The target is a HAD-superfamily hydrolase from Legionella. Its site combines helices and loops, with aromatic side chains lying among charged ones, many of them arginines.

Target sequence: MHLLFDFDGTLVDSYDCVIEKTNLLAEQFNFRKIKEHEIEHLRDLSSRELINFLGISFYKIPSLIRQIRHLLHEQMVHMKPVSNIPSILETFYKSGYSLGILTSNSVENVHIWLDTHQIHHFFNFIHDESNCFSKRHLLKKTLKKYKIDKNKVFYIGDETRDIEAAKRNNIQSIAVTWGYNSEKTLLKHHPTYLAKQPEDLLTICSPSFPVPNDY

Starting minibinder, 91 residues: GVQEMFDFIDNASDKDFLDALDMFLRFAFGPEGDIDYDKEENPSLLTKLARAVKHNPEVRRLAREAARALDAGASAKRLRRMFKRLVRTAQ

The predicted pose of the binder on its target:
């Protein structure tokens, strides 16, 4: 059984830090700053709606994301895990699950964070999007590279693009509600499973957990 | 606007340009978002270009050629020319 995780928002409680770093770059990239009262509303927005909301010129977005990753680099040692995630990952590791990370962050940042929390050894691989069009393509390449049986894998993520990536690769998804996108927005994309708290992962990923028949 | 995009294509570093091209192609050919391009009232430049890829066969052909060339590791210089042609054709 293979568990493939997104990083930011899924394993790492990074949302507030990412918002802060985005605002630091707003003047340089000529888009509006995010106000405190708007932060929860952003969880309801698709990527396109967020681009329009901020007024970011699309061709500046990759440079913006790289600069955010750079600013996050110095913060990685301070970022807290999502509640209970390290013990949950340890349980999967000791139970013989293969664990991987697929991320839009950088592999360097992920390494720092995993080393800080002494859980790097739980993971068989960490891949970022540097050489891929999207999470869909990164996921496709990963499944092929490791010859992963599509019936023995979950893709676990906190954004709608994680659900869509899993669908396009014909694998099961677990959408987690504690990350960037709201539960309402996640449900619109019809994930295979929904986890409302990290402990739900232990239940859903158990070999005896029922496969949905009505979806 | 469009002129700012041409200035970007001509003057951005290779990394910034290639990443922007990659992101555009992911958006234009990917399922990301459920936005109906035809119903957007105040379309961004991204939306306008994506509409052109969807509805104009010549723009779509140019976009597919750029995607294949990017995947094959074509030079930034060649890809800048291809993208400029795509943008001009979409106008």
């Amino acid at each position: 059984m293979h568990l493939l995780f997104d990083f930011d928002g899924t394993l790492v409680d990074s949302y507030d830090c990412v918002i802060e770093k985005t605002n630091l770059l707003a003047e340089q990239f000529n888009f509006r700053k995010i106000k405190e009262h708007e932060i929860e509303h952003l969880r309801d927005l698709s990527s396109r709606e967020l681009i329009n909301f901020l007024g970011i010129s699309f061709y500046k977005i990759p440079s913006l994301i790289r600069q955010i990753r750079h600013l996050l680099h110095e913060q990685m040692v301070h970022m807290k895990p999502v509640s209970n995630i390290p013990s949950i990952l340890e349980t999967f590791y000791k139970s013989g699950y293969s664990l991987g990370i697929l991320t839009s962050n950088s592999v360097e940042n992920v390494h720092i964070w995993l080393d800080t929390h002494q859980i790097h050894h739980f993971f068989n691989f960490i891949h970022d999007e540097s050489n891929c069009f999207s999470k869909r393509h990164l996921l496709k390449k990963t499944l092929k590279k490791y010859k992963i049986d599509k019936n023995k894998v979950f893709y676990i993520g906190d954004e709608t693009r994680d659900i869509e990536a899993a669908k396009r690769n014909n694998i099961q998804s677990i959408a987690v509600t504690w990350g960037y996108n709201s539960e309402k927005t996640l449900l619109k994309h019809h994930p295979t499973y929904l986890a409302k708290q990290p402990e739900d992962l232990l239940t859903i990923c158990s070999p005896s957990f029922p496969v949905p028949n009505d979806y | 606007g469009v002129q700012e995009m041409f200035d970007f294509i001509d003057n951005a570093s290779d990394k910034d340009f290639l990443d922007a091209l990659d992101m555009f192609l992911r958006f234009a050919f990917g399922p990301e978002g459920d936005i109906d391009y035809d119903k957007e009232e105040n379309p961004s430049l991204l939306t306008k270009l994506a509409r052109a890829v969807k509805h104009n066969p010549e723009v779509r052909r140019l976009a597919r050629e750029a995607a294949r060339a990017l995947d094959a590791g074509a030079s930034a210089k060649r890809l800048r020319r291809m993208f400029k042609r795509l943008v001009r054709t979409a106008q």

All structures and binding changes described here are computational predictions, not observations.

Initially, the binder's first three helices gather around target Phe58 and Tyr59. Helices 2 and 4 meet target Phe133, and the long loop after helix 2 lies against target Arg48. Each mutant is made from, and compared with, the best design so far, called the incumbent.

## Mutant 1

What happens when helix 2 takes lysine 15 to arginine and aspartate 22 to serine?

The pair is predicted to be tolerated, and the start remains the incumbent. Arg15 keeps a positive charge beside target Arg66, while Ser22 gives up only a glancing contact with target Phe133.

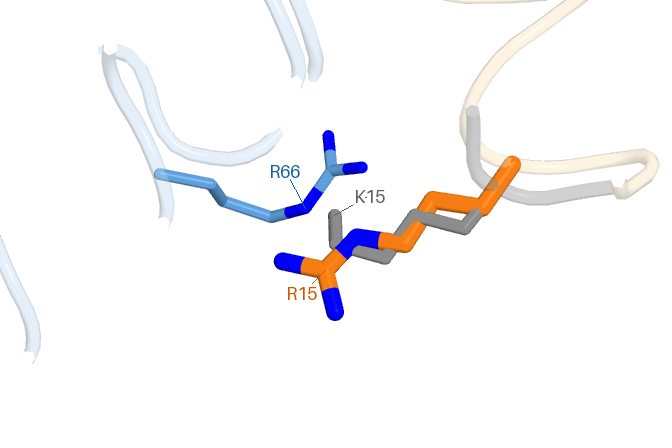
Lysine 15 to arginine beside target Arg66, with the old side chain gray, the new one orange and the target blue. The close-ups each come from a single predicted structure, whose polar contacts are dashed; only those that persist from model to model count as bonds in the text.

## Mutant 2

How does methionine 5 to leucine, in helix 1, fare?

It gives a far better predicted binder, the new incumbent. Both side chains rest on target Phe58 and Tyr59, so branched, less flexible leucine probably fits these rings better. The binder also shifts, and its Asp22 and Arg26 gain hydrogen bonds to target Asn131 and His137, respectively.

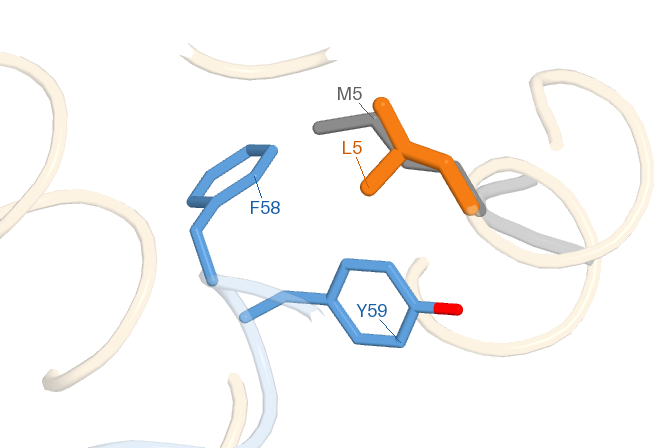
Methionine 5 to leucine, with target Phe58 and Tyr59.

## Mutant 3

What follows from alanine 20 to tyrosine, arginine 26 to isoleucine and phenylalanine 27 to tyrosine, all in helix 2?

The predicted effect is strongly negative. Previously Ala20 touched target Tyr59, Arg26 hydrogen-bonded to target His137, and Phe27 met target Arg48 and Phe133. The mutant cannot be placed reliably, so its contacts offer no explanation, although crowding by Tyr20 is conceivable.

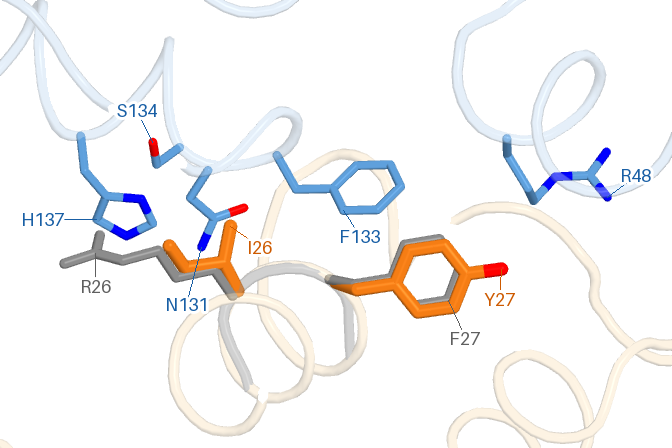
Arginine 26 to isoleucine and phenylalanine 27 to tyrosine, overlaid on the earlier pose near target Arg48, Phe133 and His137.

## Mutant 4

What about glutamate 32 to aspartate in the loop, with leucine 46 to serine in helix 3?

This is a poorer predicted binder. The shorter Asp32 leaves target Phe133, and polar Ser46 only grazes target Phe58, which leucine packed against. The pose shifts too, breaking the salt bridge between binder Asp19 and target Arg66. Either substitution could be responsible.

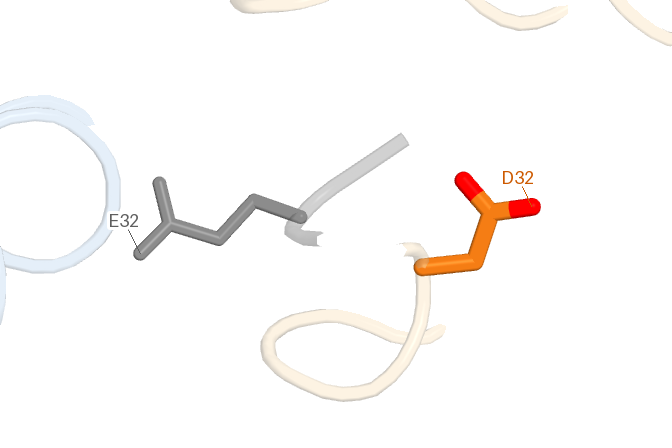
Glutamate 32 to aspartate, with the old binder overlaid on the new pose and no target residue close enough to draw.

## Mutant 5

How do aspartate 19 to serine in helix 2 and aspartate 34 to glutamate in the loop perform?

They are predicted to be advantageous, and both enter the incumbent. Ser19 trades a salt bridge with target Arg66 for a hydrogen bond to the backbone of target Phe133. Position 34 loses its bridge to target Arg168. In the shifted pose, binder Lys15 leaves target Arg66, so reduced repulsion may help offset the lost bridges.

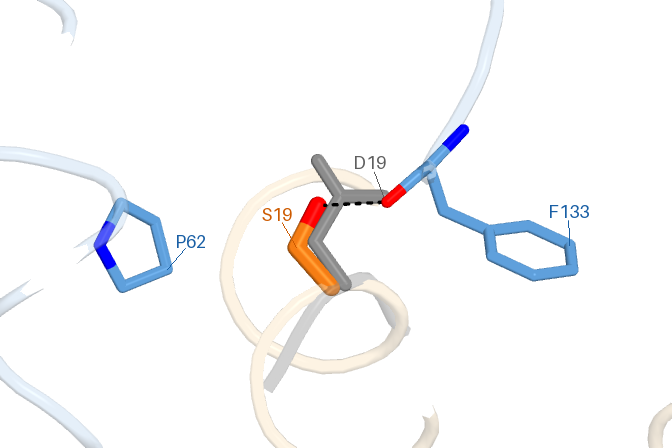
Aspartate 19 to serine near target Pro62 and Phe133, with the old binder overlaid on the new pose.

## Mutant 6

What comes of phenylalanine 6 to leucine, glycine 33 to alanine and aspartate 71 to glutamate?

The predicted effect is neutral, and the incumbent stands. Positions 6 (helix 1) and 33 (loop) make no lasting target contact before or after. In helix 4, Glu71 retains salt bridges to target Arg136 and Arg168 and adds one to Lys140, without evident benefit.

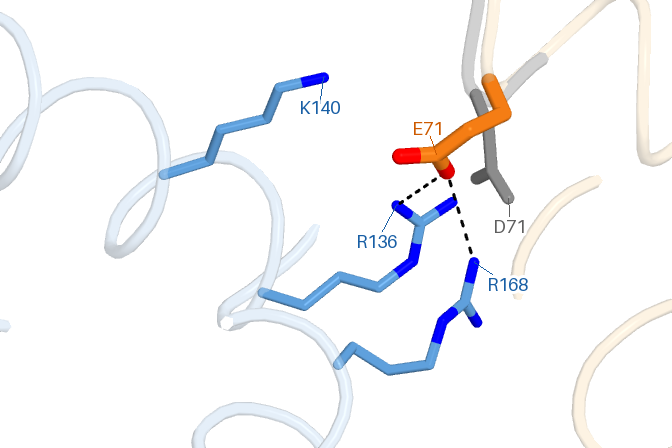
Aspartate 71 to glutamate, with target Arg136, Lys140 and Arg168.

## Mutant 7

What if phenylalanine 6 to leucine accompanies alanine 20 to threonine and isoleucine 35 to phenylalanine?

These are predicted to be tolerated, but are not kept. Thr20 reaches target Phe58 as well as Tyr59, while binder Phe24 loses contact with that phenylalanine, perhaps an even exchange. Neither Leu6 nor the loop's Phe35 steadily engages the target.

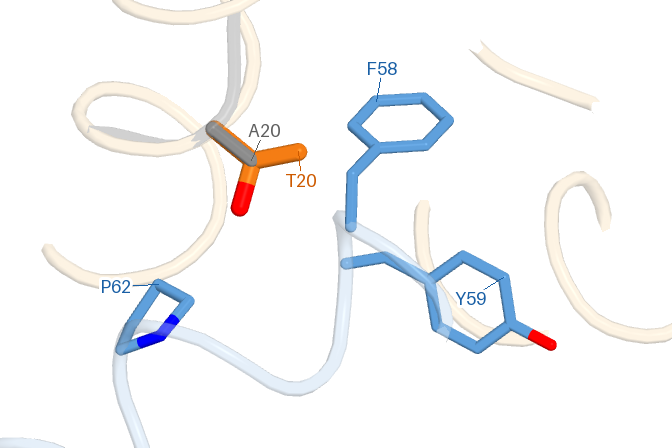
Alanine 20 to threonine, with target Phe58, Tyr59 and Pro62.

## Mutant 8

How do arginine 26 to glutamine and, in helix 4, leucine 70 to valine compare with the incumbent?

Predicted binding is essentially unchanged. Position 26 only skims the target with either side chain, and Val70, smaller but still hydrophobic, preserves the contact with target Phe133.

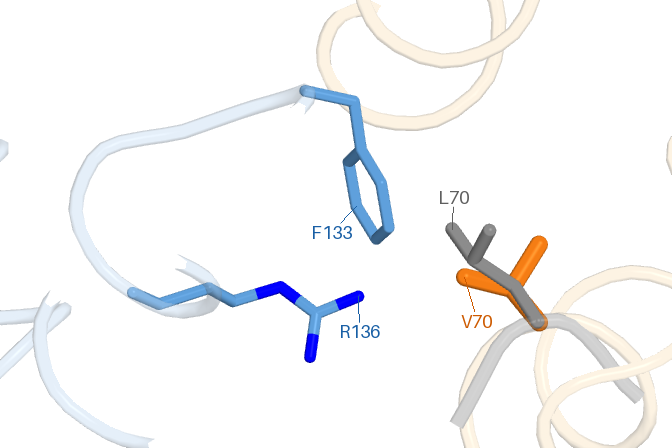
Leucine 70 to valine, with target Phe133 and Arg136.

## Mutant 9

What is the effect of phenylalanine 27 to leucine with serine 44 to alanine, just before helix 3?

The pair is predicted to be tolerated, without gain. Leu27 merely brushes target Ser47, Arg48 and Ile51, where the ring had packed, and Ala44 lacks the hydroxyl for a hydrogen bond to target Asn52. These contacts appear dispensable here.

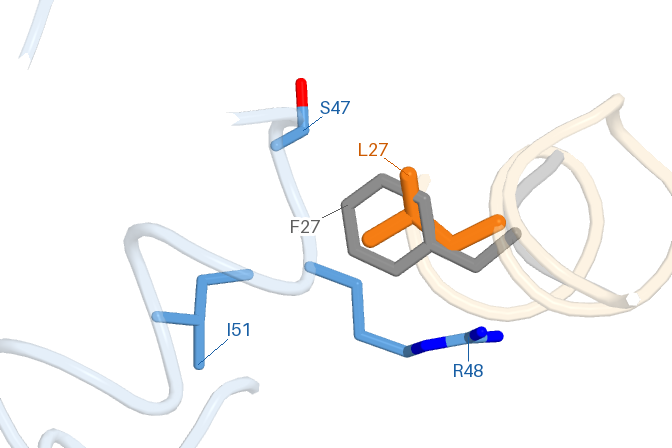
Phenylalanine 27 to leucine, with target Ser47, Arg48 and Ile51.

## Mutant 10

What results from tyrosine 37 to arginine in the loop and leucine 70 to lysine?

Together they are predicted to be severely damaging. Arg37 loses tyrosine's packing and hydrogen bond with target Arg48. Lys70 still touches target Phe133 but brings a positive charge near target Arg136. Both plausibly suit this arginine-rich surface poorly, though their effects cannot be separated.

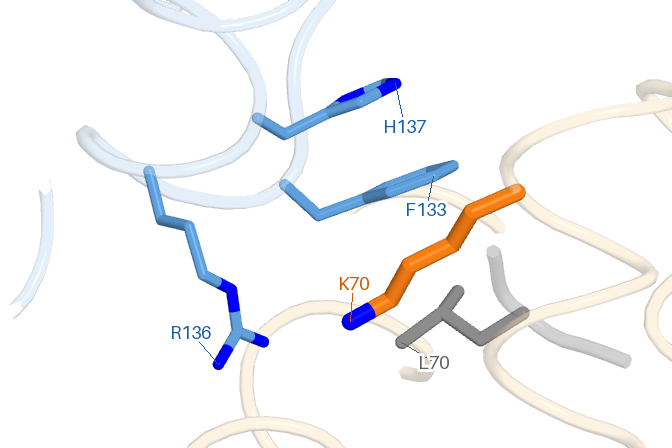
Leucine 70 to lysine near target Phe133, Arg136 and His137, with the old binder overlaid on the new pose.

## Mutant 11

What does arginine 26 to asparagine do alone?

Its predicted effect is neutral. Asn26 gains a hydrogen bond to target Arg168, while one between binder Thr47 and target Asn52 disappears. As the glutamine mutant suggested, arginine seems unnecessary here.

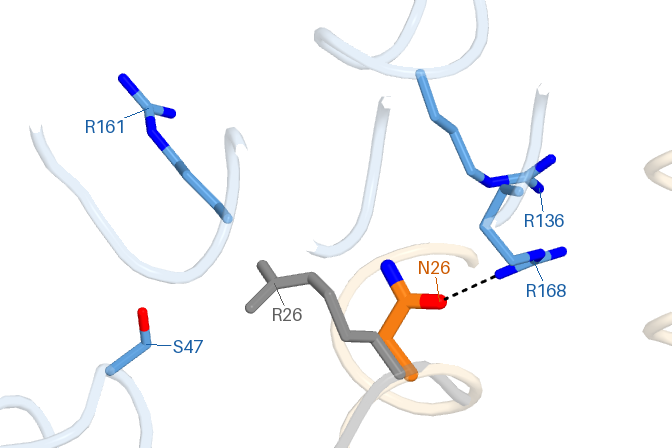
Arginine 26 to asparagine, with target Ser47, Arg136, Arg161 and Arg168.

## Mutant 12

How does the binder respond to leucine 5 to valine and, in helix 3, leucine 49 to alanine?

The predicted effect is negative, so both leucines stay. Val5 keeps target Tyr59, but neither shortened side chain holds contact with target Phe58. Reduced hydrophobic cover of that ring is the likely cost.

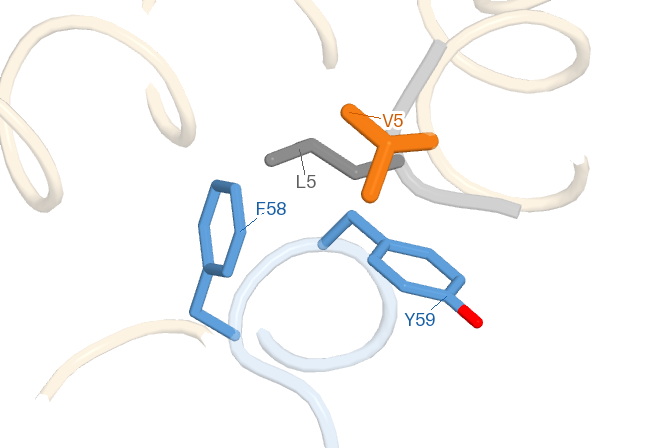
Leucine 5 to valine, with target Phe58 and Tyr59.

## Mutant 13

What of alanine 20 to valine, isoleucine 35 to glutamate and, in helix 3, alanine 50 to leucine?

This mutant is a better predicted binder and becomes the incumbent. Val20 touches target Phe58 and Pro62 in addition to Tyr59. Where isoleucine made scant contact, Glu35 hydrogen-bonds to target Ser46 and pairs with target Arg48, despite nearing the like charge of target Glu49. Leu50 also reaches target Arg48, which alanine did not. Any of these could contribute.

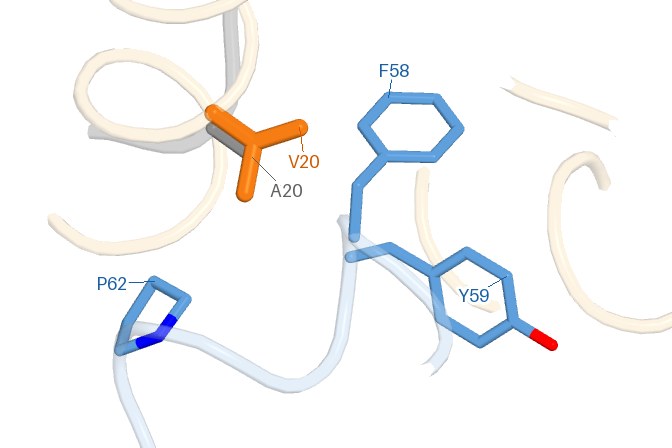
Alanine 20 to valine, with target Phe58, Tyr59 and Pro62.

## Mutant 14

How does leucine 18 to tyrosine, in helix 2, affect binding?

It is predicted to be tolerated, and the incumbent stays. Both side chains lie against target Phe133, and the aromatic ring apparently adds little.

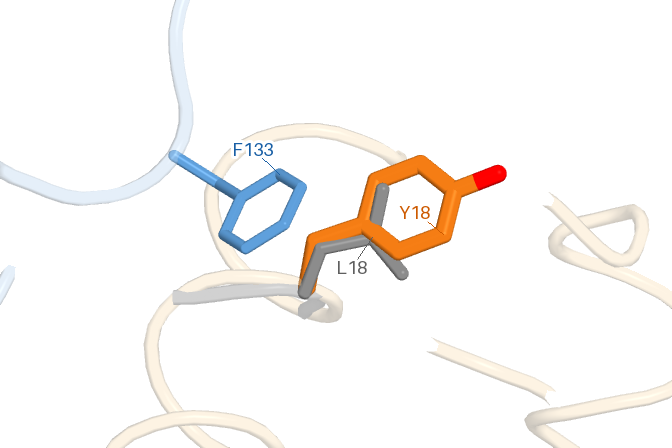
Leucine 18 to tyrosine, with target Phe133.

## Mutant 15

What happens with glutamate 35 to glycine?

The result is a comparable predicted binder, so Glu35 is retained. Glycine loses glutamate's contacts, but binder Glu32 gains hydrogen bonds to target Ser46 and the backbone of target Arg48. The loop may compensate, or mutant 13 may owe more to its other substitutions.

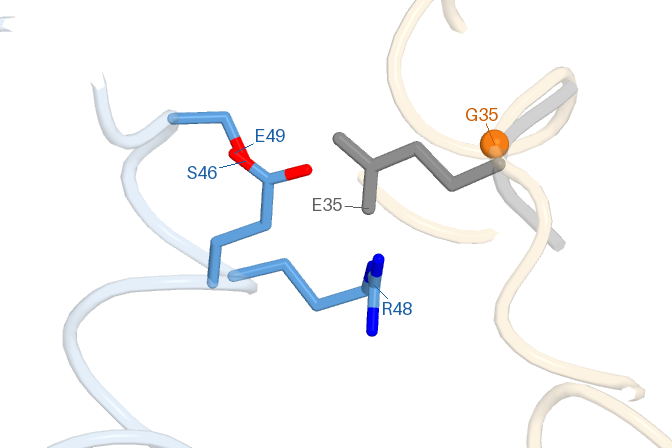
Glutamate 35 to glycine, with target Ser46, Arg48 and Glu49.

## Mutant 16

What do serine 19 to isoleucine and, in the loop, proline 31 to tyrosine bring?

The predicted effect is neutral, and neither is kept. Ile19 loses the backbone hydrogen bond but nestles against target Pro62 and Phe133. Tyr31 touches target Lys188 as well as His189. Added packing may balance the missing bond.

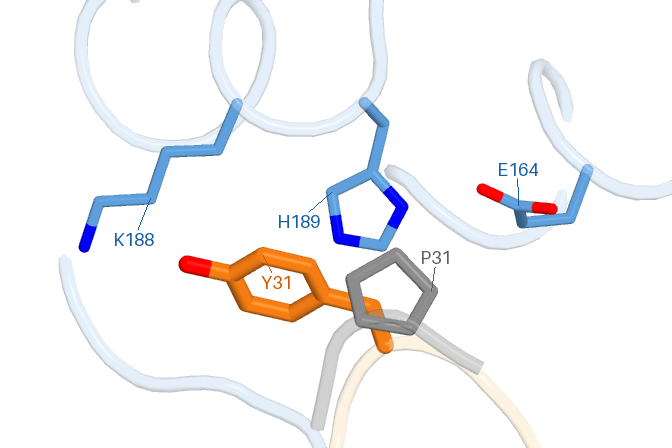
Proline 31 to tyrosine, with target Glu164, Lys188 and His189.

## The design and its interface

Mutant 13 is the best overall, a far better predicted binder than the start. It carries Leu5, Ser19, Val20, Glu34, Glu35 and Leu50.

Final sequence: GVQELFDFIDNASDKDFLSVLDMFLRFAFGPEGEEDYDKEENPSLLTKLLRAVKHNPEVRRLAREAARALDAGASAKRLRRMFKRLVRTAQ

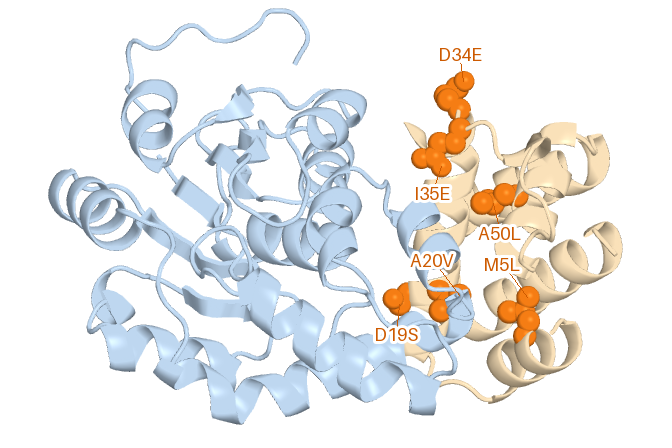
The final complex, with the target pale blue, the binder pale orange and side chains differing from the start as orange spheres.

The predictions chiefly favor close hydrophobic packing around target Phe58 and Tyr59. Binder Leu5 has the clearest support, as the only gain traced to a single substitution. Leucines at 46 and 49 and a modest side chain such as valine at 20 are supported by combined substitutions.

Near target Phe133, they favor a hydrophobic residue at binder position 70, either leucine or valine. Near target Arg48, they favor keeping binder Tyr37, perhaps helped by Leu50. Binder positions 18, 19, 26, 31 and 35 accept some variety, and an extra polar contact does not guarantee a predicted gain.

The changes to avoid, each tested only in combination, are shortening the leucines around target Phe58, placing positive charges at binder positions 37 and 70, and introducing Tyr20, Ile26 and Tyr27 together.